# Substitutions in a minibinder against the copper chaperone PCu(A)C

The starting design was a helical minibinder of 91 residues with no well-defined position on its target, the alphaproteobacterial copper chaperone PCu(A)C. All structures and binding effects described here are predictions and may be mistaken.

Target sequence: MLRLPRFILLLAFGSLSLAACSQDEAPSQSPAKIEISEAWARETPQGAPNAALYLTIANEGDIDDRLLSVATDLAAHAGIHSTSEEDGMMRMRSVEALRIPARETISLAPGALHIMLMGLEKPLVKGDEISINLIFEESGEQMIRIPVLGMGERP

Starting binder: QPQEEDFDALLQQMLREFQQFSEQKEAEEARDARWFLQMLEFFREKGVNTKEELEEFLEKYIKDLFDWAEDYFAYIFFLFLKEFLERLEQQ

This is the structural model for those sequences.
């Protein structure tokens, strides 16, 4: 009679439900999910050739992304740049693609990473709102609206 | 105030010198000088009317200014600013 409990190792069938396991059904990774926040630009004087745009990029997904390019009608070109201090001098460098690691946040700020508009058609005017398109490698294109702040304003 | 009058007087003198400069110089040098004087006029419109106000303004916004300019324009801007401040002190 106690030999039947070994065929009730069909309780290993309960381990099949453990093996069928909702654990194995859990998604392994979510796609890149880019959230843009704290976007702003500084007003420019008349005749300024360039403008800088600032924003915060959060990747809320499990896959890395990259900001490849910026599209706009406001200037001849737009790109990603980095400013740093080297040997007491400010230096600016082009960034071909900005990596946005999975689950991380990248901040663009004055004197650091920024988007640069080059060959500006008109000055950026305090109180205006401008639009740009961000082209990400994984998550695709995202259009954003950016308020233009005055020289005395904090974002 | 005398300091604001000195600032304005020097700005007007440099605008006149700018016109002469642009007639005698290569287009790039003339453009850079014009850009500098336009920047000073922009600061004046924002309430920067004395040397001390200009120094305080620059301390606060120097990073914004460098993000606008490429390294060459930043270099030229500080050369002209240095001359402007030196002339202002001699008045």

Every substitution was made in the binder, and each mutant was compared with the template, meaning the best design up to that point.

## D71S

D71, in helix 4, had no assignable partner in the undocked starting design. With serine there, computed binding stayed about level. Removing this negative charge did not settle the binder on the target, and the substitution was dropped.

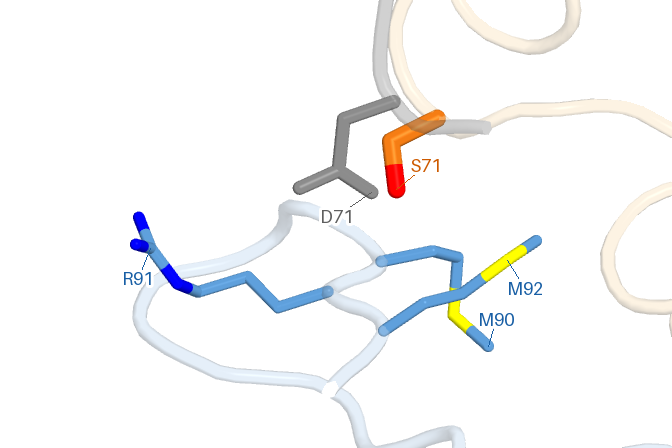
D71S near target M90, R91 and M92, with the old side chain in gray, the new one in orange and target residues in blue. Each close-up shows one of several predicted models, with close polar atoms joined by dashes; the text follows the consensus of the predictions, so the two can differ.

## D8F, E23K, F42L and K63H

These substitutions fell in helix 1, a loop, helix 2 and helix 3, respectively, all at positions without defined contacts. The combination was expected to reduce affinity. The mutant also lacked a reliable pose, so there were no contacts to explain the loss.

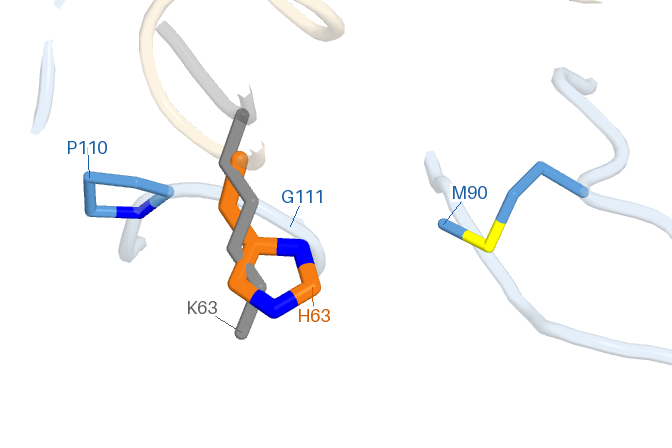
K63H with target M90, P110 and G111.

## F42L, K46E, D67E and W68Y

F42 and K46 lay in helix 2, and D67 and W68 in helix 3, none with a known partner. Computed binding went down. The mutant had smaller hydrophobic side chains and more negative charge, but its placement remained uncertain and neither feature could be singled out.

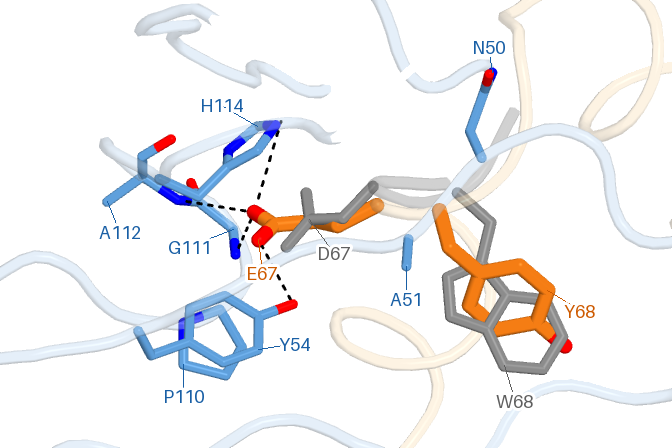
D67E and W68Y with target N50, Y54, H114 and neighboring residues.

## F57Y

This substitution added a hydroxyl to F57, a helix 3 residue with no established contact. Predicted affinity fell. A hydroxyl can be costly in hydrophobic surroundings, though without a dependable pose that explanation was only a guess.

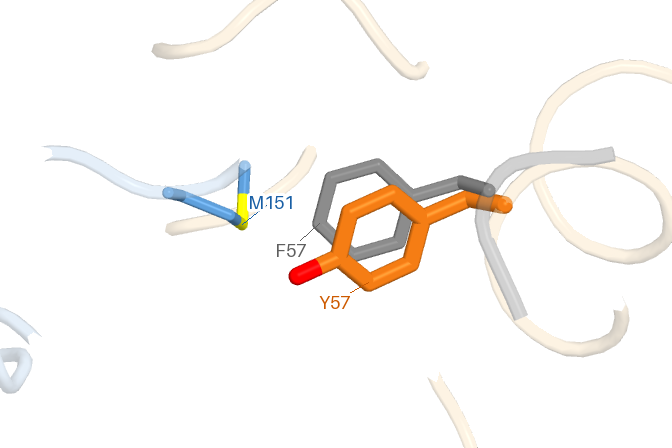
F57Y beside target M151.

## Q38N, F42L, K46Q and K63Y

The template was still the starting design, so Q38, F42 and K46 in helix 2 and K63 in helix 3 had no defined partners. Replacing them made little difference to computed binding. No clear binding mode emerged, and the set was not kept.

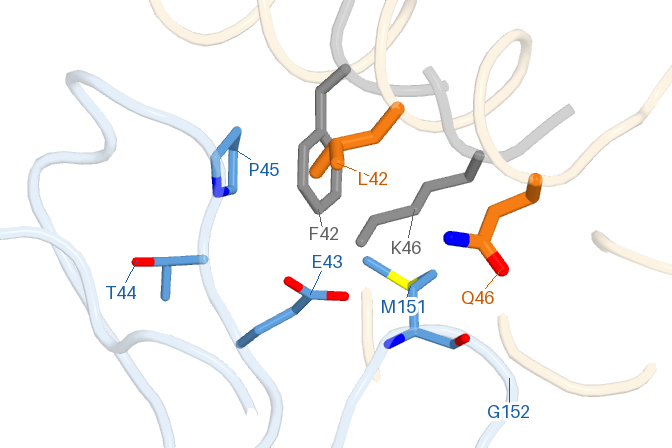
F42L and K46Q with target E43, T44, P45, M151 and G152.

## K63Y

Here the unpartnered K63 alone became tyrosine. Affinity was expected to remain much the same. This mutant did take up a defined position, with Y63 lying against target M90, P110 and G111. An aromatic ring suits such nonpolar surface, but the contact apparently contributed too little, and the template stood.

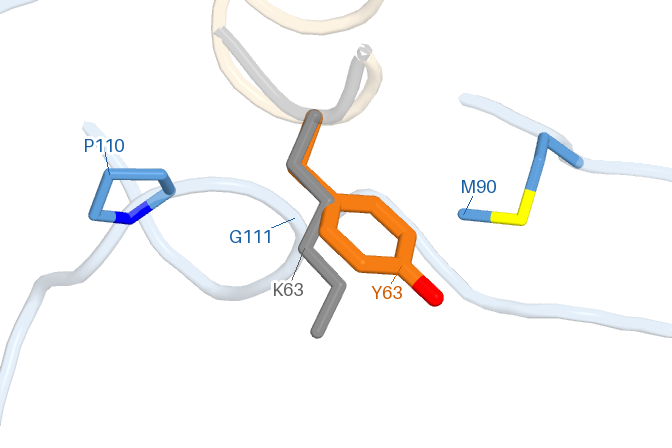
K63Y against target M90, P110 and G111.

## F57V

F57, still without an assignable contact, was reduced to valine. Computed binding hardly moved, and the pose was unresolved. That valine was tolerated where tyrosine was not suggested that, in the starting design, nonpolar character mattered more here than a ring.

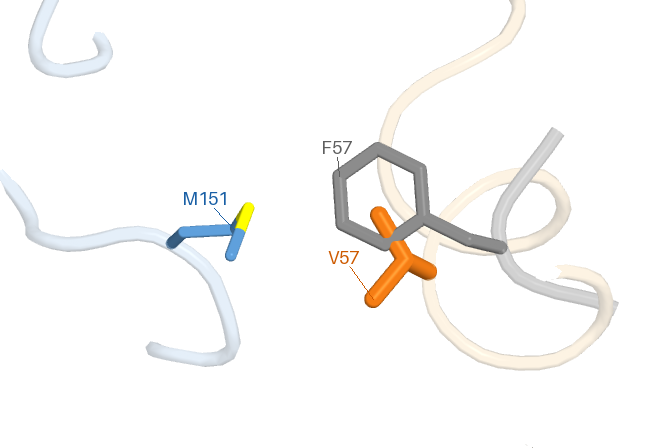
F57V beside target M151.

## E45R, K46Y, K63D and E70P

This mutant changed E45 and K46 in helix 2, K63 in helix 3 and E70 at the start of helix 4, none of which had defined contacts. The combination was expected to enhance affinity greatly, and it became the template.

The binder now had a definite pose. Its Y46 lay against target E43 and M151, hydrogen bonding to E43 and to the M151 backbone. D63 rested on target P110 and G111, P70 met target N50, and R45 only grazed target E43. Unchanged binder residues, including F42, Y61, D64 and W68, also gathered around target M151.

Tyrosine plausibly suited position 46 because its ring can cover a methionine while its hydroxyl finds polar partners. Proline is well accommodated at the start of a helix and may have stiffened that junction. Since the substitutions arrived together, none could be credited individually.

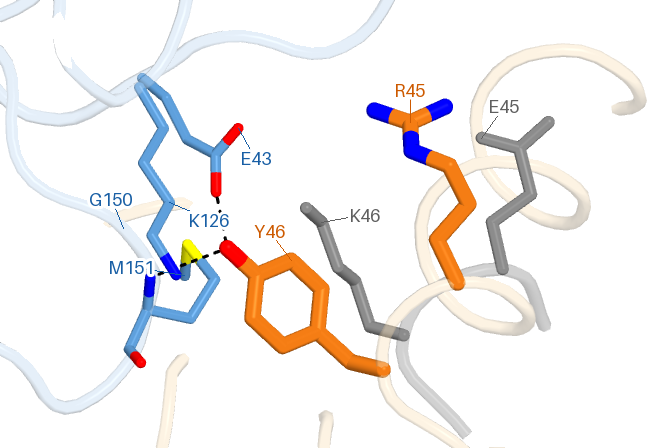
K46Y and E45R with target E43, K126, G150 and M151.

## M39L, Y61F, D63E and F73L

In the new template, binder M39 touched target P45, F73 touched P49, and D63 touched P110 and G111. Binder Y61 lay on target M151 and G152 and hydrogen bonded to the G152 backbone. Computed binding went down sharply.

Both leucines kept their proline contacts, but F61, lacking the hydroxyl, retained only M151. E63 left G111 and formed a salt bridge with target R154. Binder D64 lost target M151, while binder D67 exchanged its contact with A52 and hydrogen bond to H114 for new interactions with Y54, T83 and G111. The new salt bridge evidently did not compensate for the rearrangement, whose cause could not be isolated.

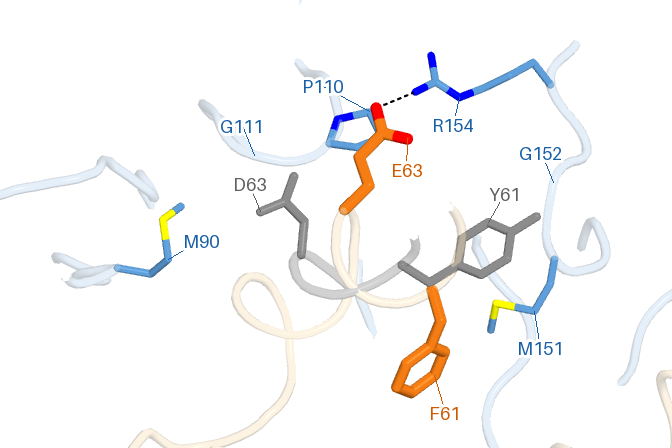
D63E and Y61F with target M90, P110, G111, M151, G152 and R154.

## R45K, D63T, F66L and W68N

Binder R45 and F66 only brushed target E43 and M92, respectively, and D63 sat on P110 and G111. Binder W68 was far more involved, contacting target R42, T44, P45 and M151, hydrogen bonding to the E43 backbone and pairing backbone to backbone with N50. A large drop in affinity was predicted for this mutant, and its pose became uncertain. Asparagine could not fill the space of an indole, making W68N the likeliest culprit, although it was not tested alone.

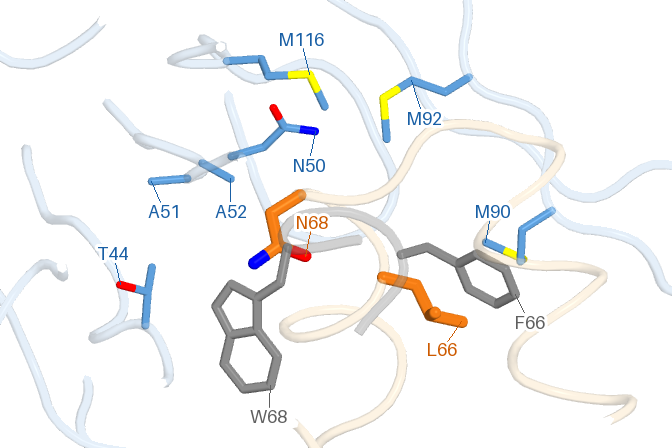
W68N and F66L with target T44, N50, A52, M92 and neighboring residues.

## Y61N

This substitution addressed only binder Y61, the helix 3 residue that covered target M151 and G152 and bonded to the G152 backbone. It was expected to reduce affinity. N61 still touched M151 but lost G152, and the hydrogen bonds from binder D67 to target H114 and from binder W68 to target N50 also disappeared. Asparagine was probably too short to reach G152. Together with the phenylalanine mutant, this suggested that the site favored both tyrosine's length and its hydroxyl.

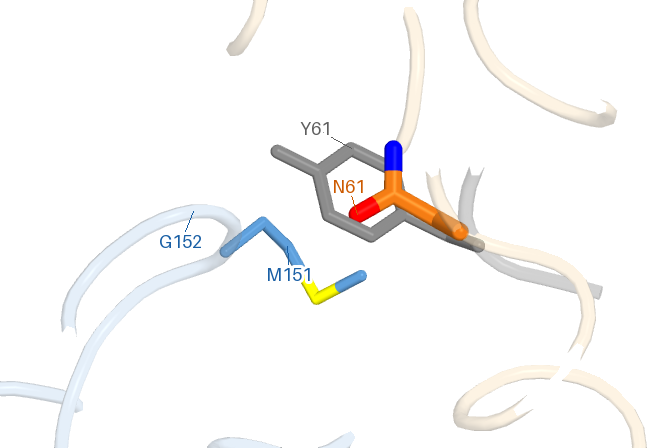
Y61N beside target M151 and G152.

## Q38L, Y46F, D64E and P70D

Binder Q38 contacted target Q46, Y46 bridged target E43 and M151, and P70 met target N50. Binder D64 touched target M151 and formed a salt bridge with R42. Computed binding fell steeply, leaving no trustworthy pose. Phenylalanine could not make the hydroxyl's hydrogen bonds, glutamate may have misplaced the salt bridge, and aspartate lacked proline's rigidity. Any of these could have contributed.

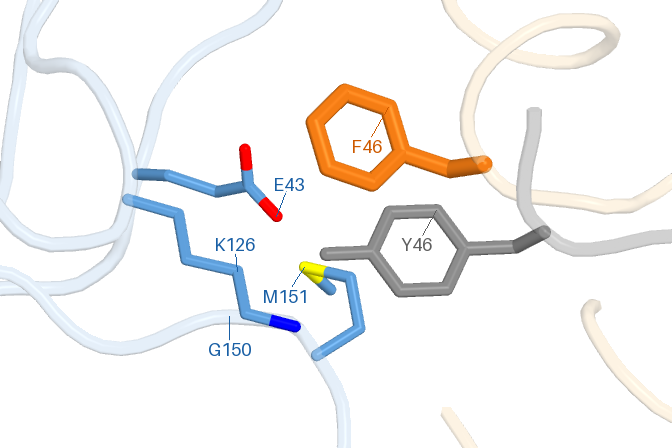
Y46F with target E43, K126, G150 and M151, the mutant being laid onto the template's pose.

## Y46R, D63S, F66I and W68Y

Binder Y46 and W68 both touched target M151 and hydrogen bonded to E43 or its backbone. D63 lay on target P110 and G111, and F66 was marginally in contact with M92. The set was expected to reduce affinity severely. The binder again lost its defined position, perhaps because two aromatic anchors were altered at once. Neither arginine's potential to pair with target E43 nor the smaller ring at position 68 preserved the interface.

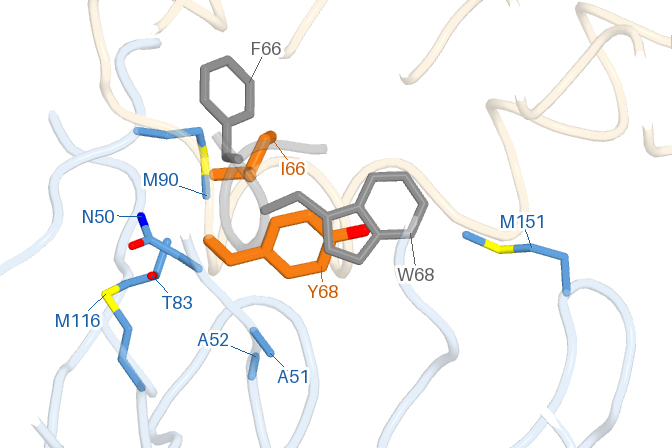
W68Y and F66I with target N50, A52, T83, M90, M116, M151 and neighboring residues.

## Y75E

Binder Y75 lay in a loop and made no consistent contact with the target. With glutamate there, computed binding went down. E75 also stayed clear of the target, yet contacts shifted elsewhere: binder W35 lost target G47, F57 lost M151, and Y61 lost its hydrogen bond to G152. Binder D64, D67 and W68 gained interactions with target G152, Y54 and A48, respectively. The effect seemed indirect, possibly through the binder's own packing.

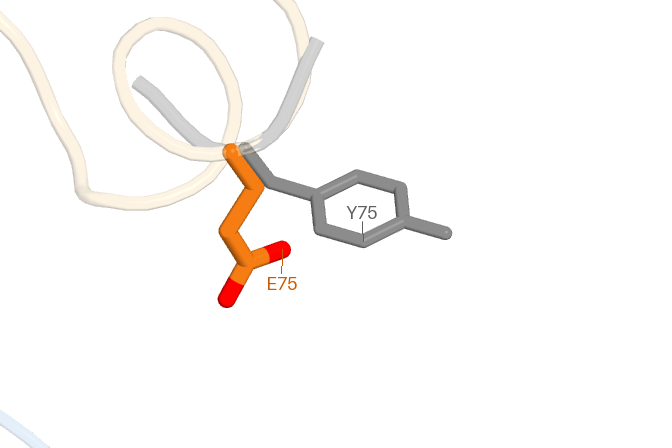
Y75E, with the old binder laid onto the new pose and no target residue near enough to be drawn.

## D67N

Binder D67, in helix 3, rested on target A52 and H114 and hydrogen bonded to Y54 and H114. Its amide counterpart was expected to enhance affinity, and this mutant became the template.

N67 kept the packing and the bond to Y54, though not the bond to H114. Binder F66 gained contacts with target T83 and R91, and W35 gained a hydrogen bond to the target's Q46 backbone. Binder Q38, F42 and W68 lost target Q46, T44 and R42, respectively. A neutral amide is cheaper to bury than a carboxylate, which may explain why it suited this strand surface.

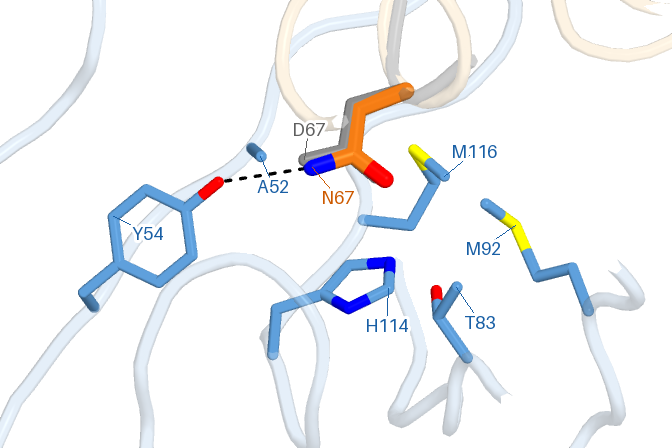
D67N with target A52, Y54, T83, M92, H114 and M116.

## M39Y, F42Y, D63H and W68I

Binder M39 touched target P45, F42 touched E43, P45 and M151, and D63 touched P110 and G111. Binder W68 lay among target T44, P45, A48 and M151, with hydrogen bonds to the backbones of E43 and N50. Predicted affinity dropped greatly, and the mutant could not be placed reliably. Isoleucine lacks both the broad face and the NH donor of tryptophan, a plausible cause, though the other substitutions may have shared responsibility.

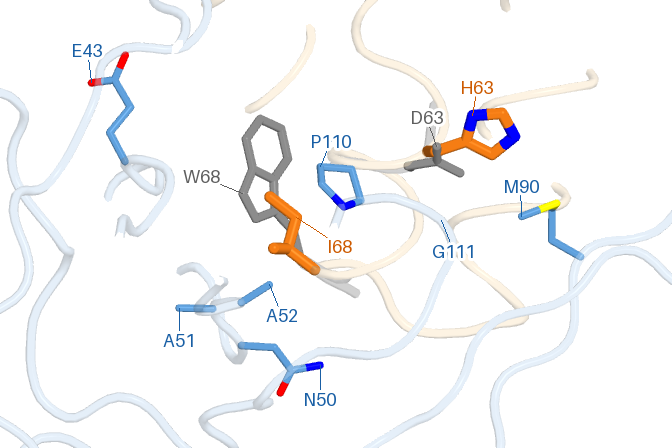
W68I and D63H with target E43, N50, A52, M90, P110, G111 and neighboring residues.

## The final design and what the target favored

The best design carried E45R, K46Y, K63D, D67N and E70P. It had a confidently modelled interface, and its computed binding was far above that of the starting design.

Final binder: QPQEEDFDALLQQMLREFQQFSEQKEAEEARDARWFLQMLEFFRRYGVNTKEELEEFLEKYIDDLFNWAPDYFAYIFFLFLKEFLERLEQQ

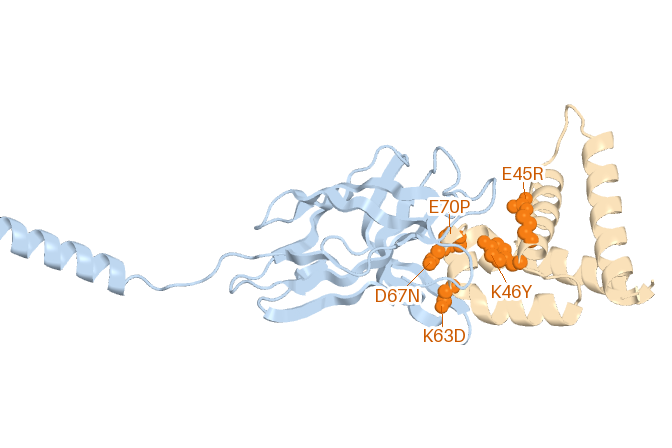
The final complex, with the target in pale blue, the binder in pale orange and side chains that differ from the start as orange spheres.

The predictions favored an aromatic cluster around target M151, formed by binder F42, Y46, F57, Y61 and W68. Tyrosines at 46 and 61 supplied hydrogen bonds to target E43 and the M151–G152 backbone. Large hydrophobic residues, binder W35, M39 and W68, covered the target loop from T44 to P49. On the target's strands, the models favored a neutral amide at binder 67 facing Y54 and H114, and retained binder F66 against T83 and M90–M92. Binder D64 paired with target R42, and D63 sat on target P110 and G111.

The predictions argued against shortening binder Y61 or putting glutamate at 75, even though that position lay outside the interface. They also disfavored every mutant that replaced binder W68 or Y46, although those always carried other substitutions. Above all, the modelled interface favored large rings whose polar groups could reach the exposed backbone of the target's loops.